Side-chain changes in a minibinder against a bacterial carrier protein

The target was a bacterial carrier domain-containing protein: MELEKKIKGYILENYLFTDDESQLASGDSLLERGIIDSTGILEVIMFLEDEFGVTVDDDEMVPENLDSVANLVAFVQRKKATA

The starting design was a helical minibinder of 94 residues: PSEEEALRVIKSYAERIESGEYKTAEEAKRALEEAAEFLIDFFEEGGHENHARTIRDIYERLRREYPEETLENELRMLKAVLKLGKLLIIFELR

Backbone model:
């Protein structure tokens, strides 16, 4: 799936500084692993909006949408399905 | 102010943006400066100077990236500052 590869690649490149996909499981908590902080979440939100043309509303800024690659993928899929 | 009060203030700014209350660059810039100052004061008074500094840093970065003071740019910056403030409260204080 191109969506997951793009999102996972973004996190790997910008927060883990690697291209080794084995370093990040899609279900890993980005906050608990210390991979990103709140500024990083904002940057991820801006990346999603710019790359995929979605809008992240204030009530959607919750861990179940944003705290893993899997959550981010599912969130973008839902936003695109309702566009 | 409490976390709940800060979130309410953030929500009120978001509602005013959505309703189209800010019609000029000057109105949006004033709102941006008010929101940023509120969040900085909130975090400093709560003992979270690192978060206050984070708000200052994003404001300065955005001003450099969008230096022209247009309605569009000021609203974009306001939305980003509000989002960051909410993220810091939800993910760092709770």
């Amino acid at each position: 799936m191109e969506l997951e590869k793009k999102i996972k690649g973004y996190i790997l490149e910008n927060y883990l500084f690697t291209d080794d996909e084995s370093q990040l499981a899609s279900g890993d908590s980005l906050l608990e692993r210390g991979i990103i902080d709140s500024t990083g979440i904002l940057e991820v939100i801006m990346f999603l909006e710019d790359e995929f043309g979605v809008t992240v509303d204030d009530d959607e800024m919750v861990p179940e949408n944003l705290d893993s690659v899997a959550n981010l993928v599912a969130f973008v899929q839902r936003k695109k399905a309702t566009a | 102010p409490s976390e709940e009060e800060a979130l309410r203030v953030i929500k009120s700014y978001a509602e005013r943006i959505e309703s189209g209350e800010y019609k000029t660059a000057e109105e949006a810039k004033r709102a941006l400066e008010e929101a940023a100052e509120f969040l900085i004061d909130f975090f400093e008074e709560g003992g979270h100077e690192n978060h206050a500094r984070t708000i200052r840093d994003i404001y300065e970065r955005l001003r450099r990236e969008y230096p022209e003071e247009t309605l569009e740019n000021e609203l974009r910056m306001l939305k980003a500052v509000l989002k960051l403030g909410k993220l810091l409260i939800i993910f760092e204080l709770r």

The site centred on a helical stretch of the target running from Ser38 to Glu49, with hydrophobic Ile41, Leu42 and Ile45 along it and Val56, Asp58, Met61 and Pro63 nearby. The binder faced it with its third and fourth helices. All structures and binding outcomes here came from computation, not measurement. Each mutant was compared with the parent, meaning the best design up to that point.

The first mutant was Ile58Tyr + Lys83Met + Leu84Tyr. All three original residues touched target Leu42, and Lys83 also reached target Ile45 and Met61. Predicted binding went down sharply. No reliable bound arrangement emerged, and with three simultaneous changes, the loss could not be pinned on any one.

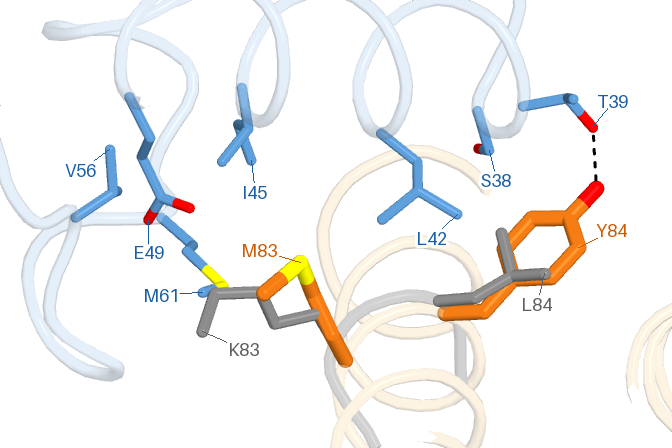
Lys83Met + Leu84Tyr near target Leu42, Ile45 and Met61, with old side chains in gray, new ones in orange and target residues in blue. Each close-up shows one of several predicted models, with close polar atoms joined by dashes; the text counts only contacts that most of the models share.

Leu84Asn changed only the binder leucine that lay against target Leu42. This mutant was predicted to be strongly affinity-lowering, and it could not be placed on the target with confidence. Asparagine is close to leucine in size, so the likely trouble was a polar amide facing a hydrophobic neighbour.

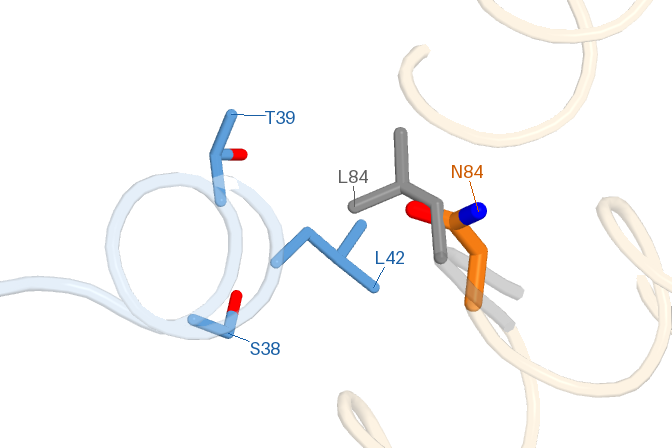
Leu84Asn beside target Ser38, Thr39 and Leu42.

Glu92Lys reversed the charge of a binder residue that hydrogen-bonded to both the side chain and backbone of target Ser38. Given this mutation, the binder was expected to bind worse. Its position became uncertain, plausibly because lysine cannot accept hydrogen bonds as a carboxylate does.

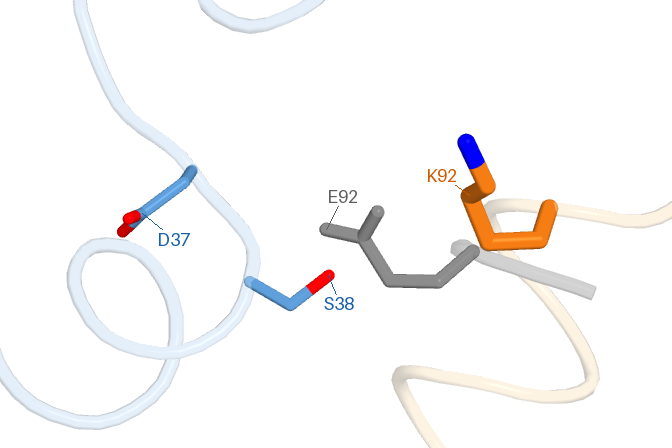
Glu92Lys beside target Asp37 and Ser38.

Lys86Leu replaced a fourth-helix lysine that touched target Met61 and hydrogen-bonded to the backbone of target Asp58. Computed binding went up, and the mutant became the parent. Leu86 rested against both target residues, while binder Lys83 gained a salt bridge to target Asp58. Hydrophobic packing beside the methionine, together with that new bridge, probably outweighed the lost hydrogen bond.

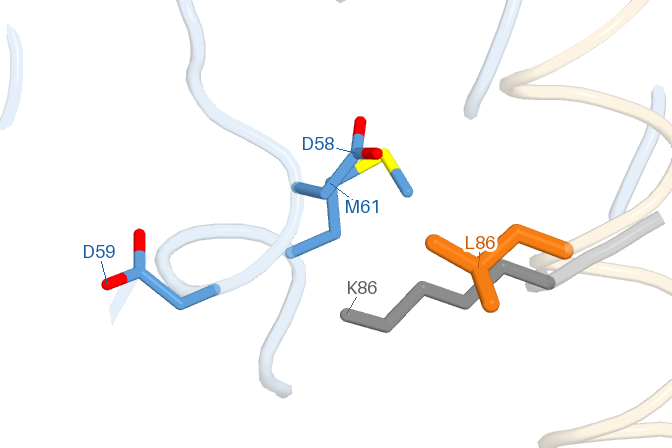
Lys86Leu with target Asp58, Asp59 and Met61.

Ala80Trp enlarged a fourth-helix residue that only grazed target Leu42 and Met46. It was modelled as affinity-lowering, with no dependable structure for the complex. There may have been too little room between the helices for an indole ring.

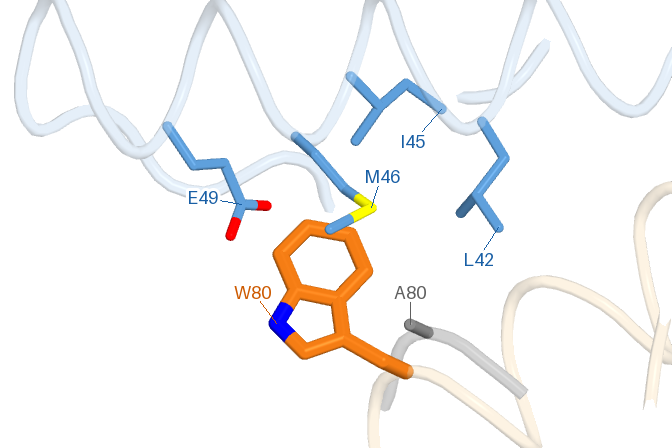
Ala80Trp near target Leu42, Ile45, Met46 and Glu49.

Tyr66Ser removed an aromatic ring from a binder loop, where it brushed target Met46 and Asp50. The mutant was expected to bind about as well as the parent, and it was not kept. Ser66 made no lasting contact, suggesting that the ring had contributed little to the interface.

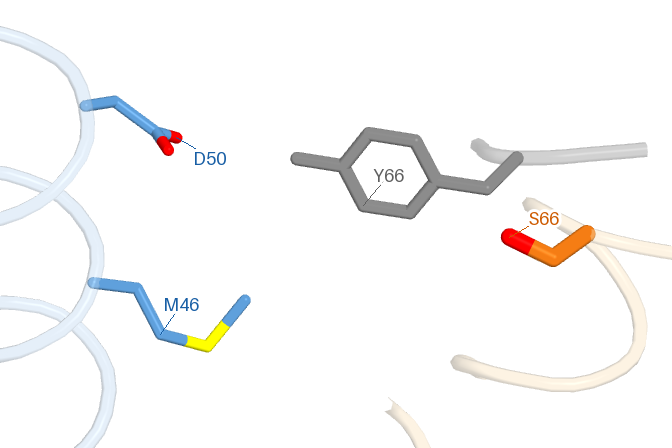
Tyr66Ser near target Met46 and Asp50.

Leu84Thr altered a leucine that, in this parent, sat against target Ser38 and Leu42. Predicted binding fell steeply, and the binder had no well-defined placement. Threonine is shorter and more polar than leucine. Together with the asparagine result, this suggested that the position needed a hydrophobic side chain, though both replacements also favor helices less than leucine does.

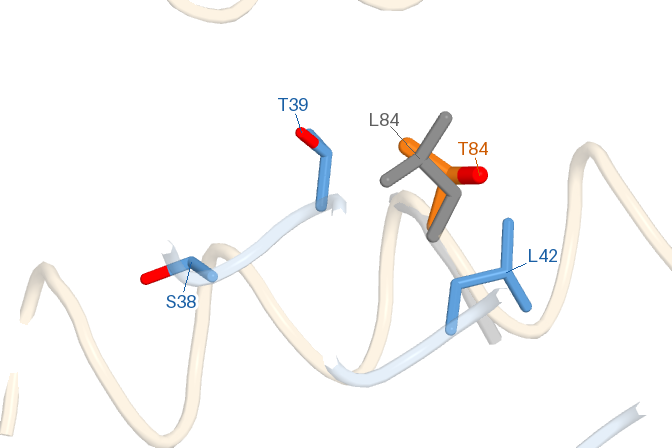
Leu84Thr beside target Ser38, Thr39 and Leu42.

Phe91Leu exchanged a ring near the end of the fourth helix, in contact with target Ile41 and Pro63, for a smaller aliphatic group. It was predicted to be affinity-enhancing and was carried forward with Lys86Leu. Leu91 only skimmed target Ser38 and Ile41, so the contacts did not explain the gain.

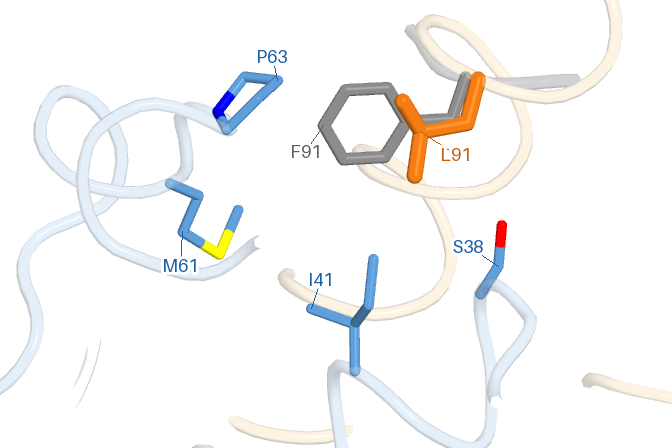
Phe91Leu with target Ser38, Ile41, Met61 and Pro63.

Ile58Tyr + Lys83Arg + Leu88Ile came next. Binder Ile58 touched target Leu42, and Leu88 touched target Ser38. Lys83 lay across the target's Leu42, Ile45 and Met61, with a hydrogen bond to its Val56 backbone and a salt bridge to its Asp58. With these mutations the binder was expected to bind better, and all three entered the parent.

Tyr58 covered target Thr39 as well as Leu42, while Ile88 scarcely reached target Ser38. Arg83 kept the contacts with target Leu42, Met61 and Val56, but formed its salt bridge with target Glu49. Elsewhere, binder Leu84, Leu87 and Leu91 gained packing against target Thr39, Ile45 and Ile41, respectively, and binder Arg61 lost its packing against target Glu43 while keeping their salt bridge. The broader ring and longer basic side chain may both have helped, but this mutant could not separate their effects.

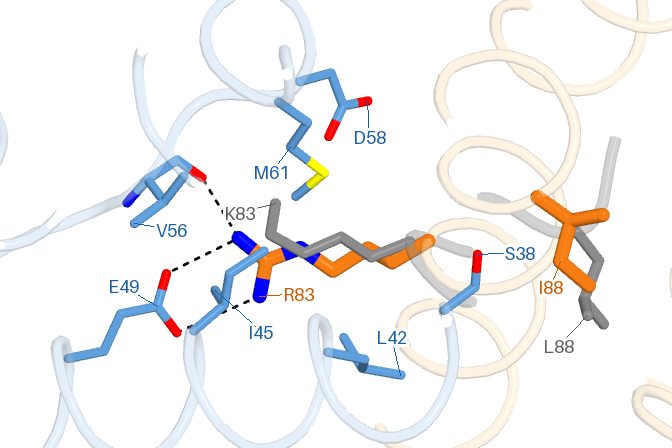
Lys83Arg + Leu88Ile with target Ser38, Leu42, Glu49, Val56, Asp58 and Met61.

Glu92Ser shortened the binder glutamate that still held target Ser38 through side-chain and backbone hydrogen bonds. Modelled binding went down. Ser92 made only a glancing contact there, with neither bond. A hydroxyl can accept hydrogen bonds, so this result and the earlier lysine suggested a need for both an acceptor and the reach to deliver it.

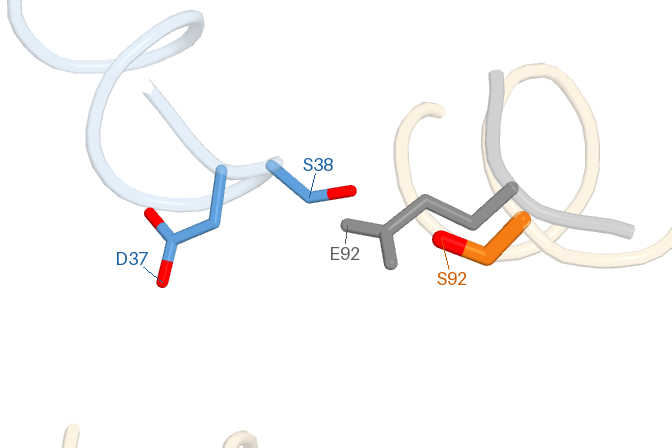
Glu92Ser beside target Asp37 and Ser38.

Arg83Leu replaced the binder arginine that lay against target Leu42 and Met61 and bonded to target Glu49 and the Val56 backbone. The prediction was strongly affinity-lowering, and no convincing complex formed. Leucine can imitate the hydrocarbon stem of arginine, but the missing charged tip probably mattered here.

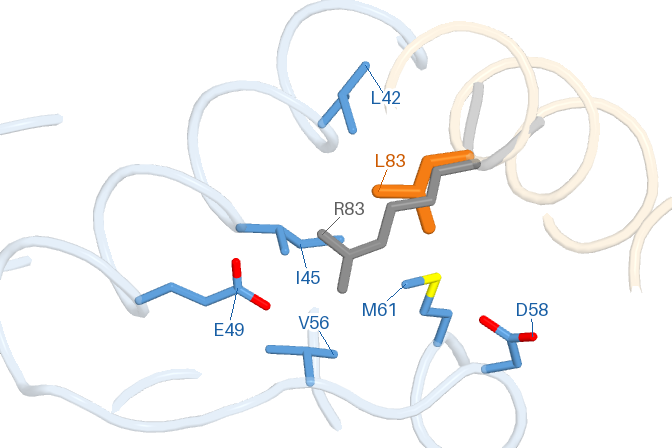
Arg83Leu among target Leu42, Glu49, Val56 and Met61.

Ile88Asn put an amide on the fourth helix, where isoleucine had lightly touched target Ser38. The mutant was expected to bind far worse, even though Asn88 formed a hydrogen bond to that serine. The contacts alone did not account for this. Perhaps the bond failed to repay the cost of stripping water from the amide, or the hydrophobic residue had supported the binder's own fold.

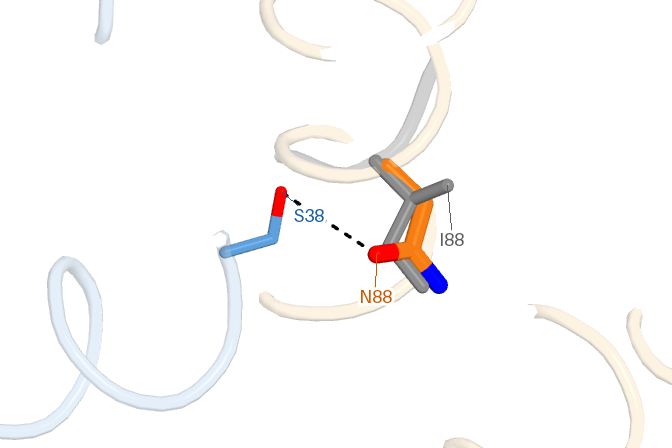
Ile88Asn beside target Ser38.

Arg83Ile placed a branched hydrophobic residue where the binder's arginine met target Leu42, Glu49, Val56 and Met61. Predicted binding dropped, though less than with leucine. Ile83 retained the packing against target Leu42 and Met61 but lost the salt bridge and backbone hydrogen bond, again pointing to the value of the charged tip. Why isoleucine was tolerated better than leucine was unclear.

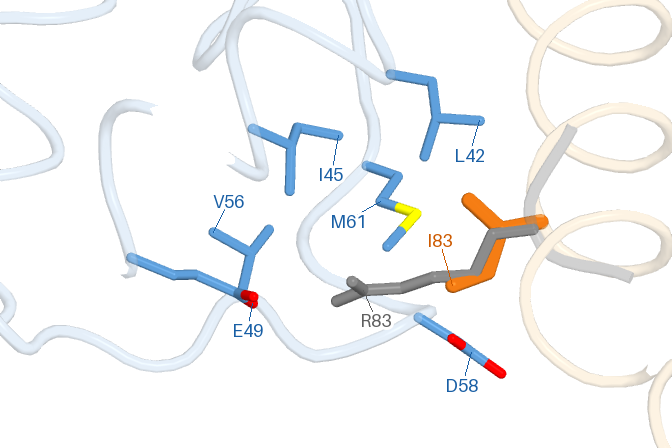
Arg83Ile among target Leu42, Glu49, Val56 and Met61.

Arg61Met + Arg83Ala + Leu87Ala changed that same arginine along with binder Arg61, which paired with target Glu43, and Leu87, which nestled among target Ile41, Leu42, Ile45 and Met61. The combination was computed to be strongly affinity-lowering and gave no trustworthy bound structure. Removing salt bridges and hydrophobic bulk together was a likely cause, though each mutation's share was unknown.

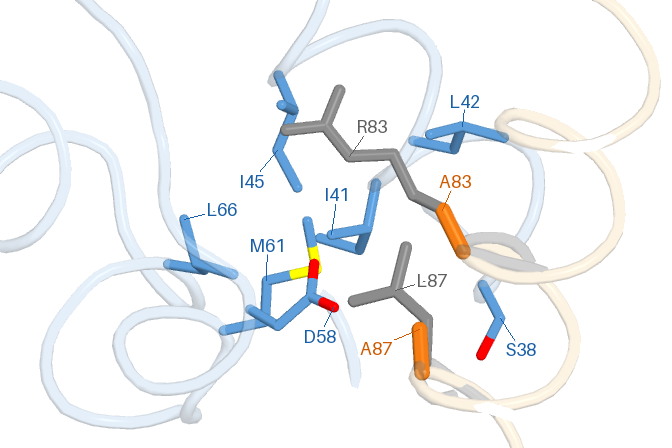
Arg83Ala + Leu87Ala, laid onto the parent's pose, near target Ile41, Leu42, Ile45 and Met61.

Ala14Leu lengthened a residue on the binder's first helix that had no consistent contact with the target. This mutant was expected to bind better, and it became the parent. Leu14 reached target Asp58 and packed against it, presumably extending the interface at its edge.

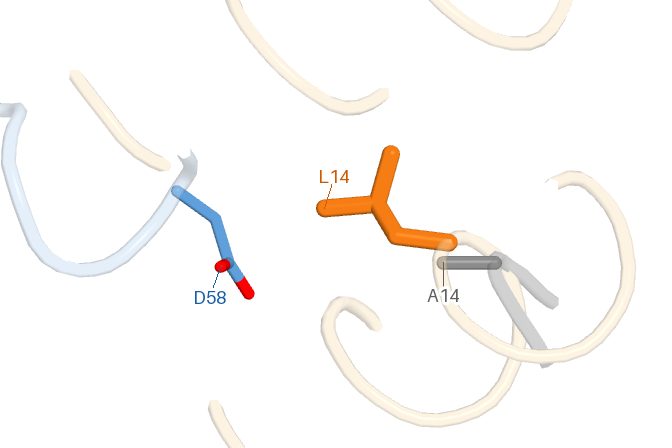
Ala14Leu beside target Asp58.

Leu14Lys then put a positive charge where the new leucine touched target Asp58. Computed binding went down. Lys14 kept the contact and added a salt bridge, so lost contacts were not the explanation. An exposed ion pair competes with water and often yields little, and leucine may have fitted better against the binder's neighbouring side chains.

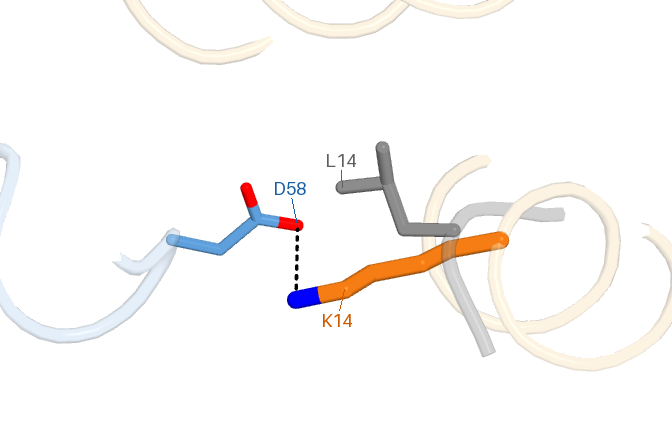
Leu14Lys beside target Asp58.

Tyr58Ile restored the starting residue on the third helix, where tyrosine covered target Thr39 and Leu42. It was predicted to be affinity-lowering. Ile58 only grazed target Thr39, and binder Glu92 lost its packing against target Ser38. This single change supported a role for the tyrosine in the earlier triple gain, probably because its ring spanned more of the target helix.

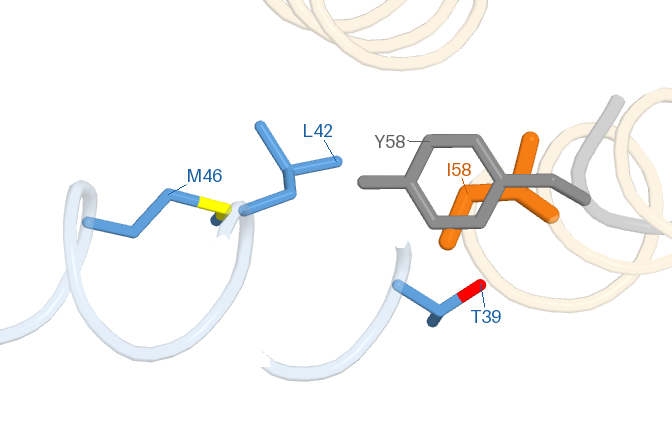
Tyr58Ile with target Thr39, Leu42 and Met46.

Leu87Thr introduced a smaller, polar residue where the binder's leucine contacted target Ile41, Leu42, Ile45 and Met61. The mutant was expected to bind far worse. Thr87 touched only target Ser38 and Ile41, and binder Arg83 lost contact with target Met61, although Leu91 picked up target Val62. Threonine most likely left much of the hydrophobic patch unfilled.

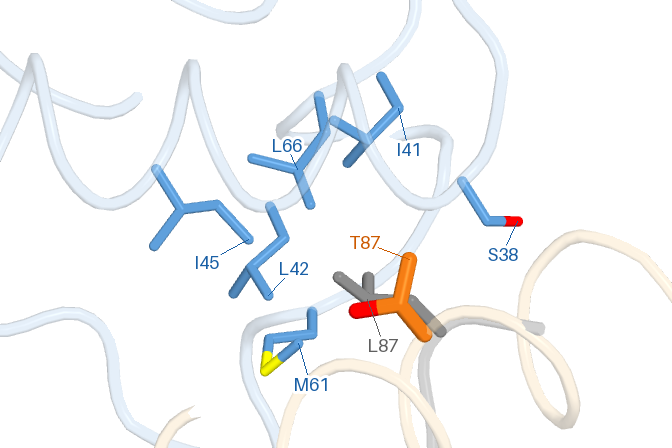
Leu87Thr among target Ser38, Ile41, Leu42, Ile45 and Met61.

The best design overall carried Ala14Leu + Ile58Tyr + Lys83Arg + Lys86Leu + Leu88Ile + Phe91Leu. It was predicted to bind far better than the start, with a confidently modelled interface. Its sequence was: PSEEEALRVIKSYLERIESGEYKTAEEAKRALEEAAEFLIDFFEEGGHENHARTIRDYYERLRREYPEETLENELRMLKAVLRLGLLIIILELR

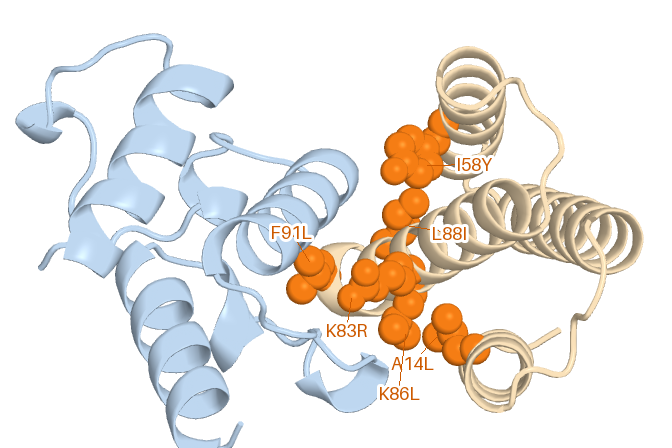
The whole final complex, with the target in pale blue, the binder in pale orange and side chains that differ from the start as orange spheres.

Against this target, the predictions favored a hydrophobic face on the binder's fourth helix. Leu87 filled the patch formed by target Ile41, Leu42, Ile45 and Met61, Leu84 lay against target Ser38 and Thr39, and Leu86 covered target Asp58 and Met61. Leucine was preferred to phenylalanine at binder position 91, and isoleucine to asparagine at 88. On the other helices, tyrosine at 58 and leucine at 14 widened the contact.

Around that face, the predictions favored long, charged binder side chains with specific partners: Arg83 reaching target Glu49 and the Val56 backbone, and Glu92 holding target Ser38. Binder Arg61 paired with target Glu43, though it was never tested alone. The changes to avoid were small polar residues at binder positions 84, 87 and 88, purely hydrophobic ones at 83, tryptophan at 80, and serine or lysine at 92. At 14 and 88, trading a hydrophobic side chain for a new salt bridge or hydrogen bond lowered predicted binding.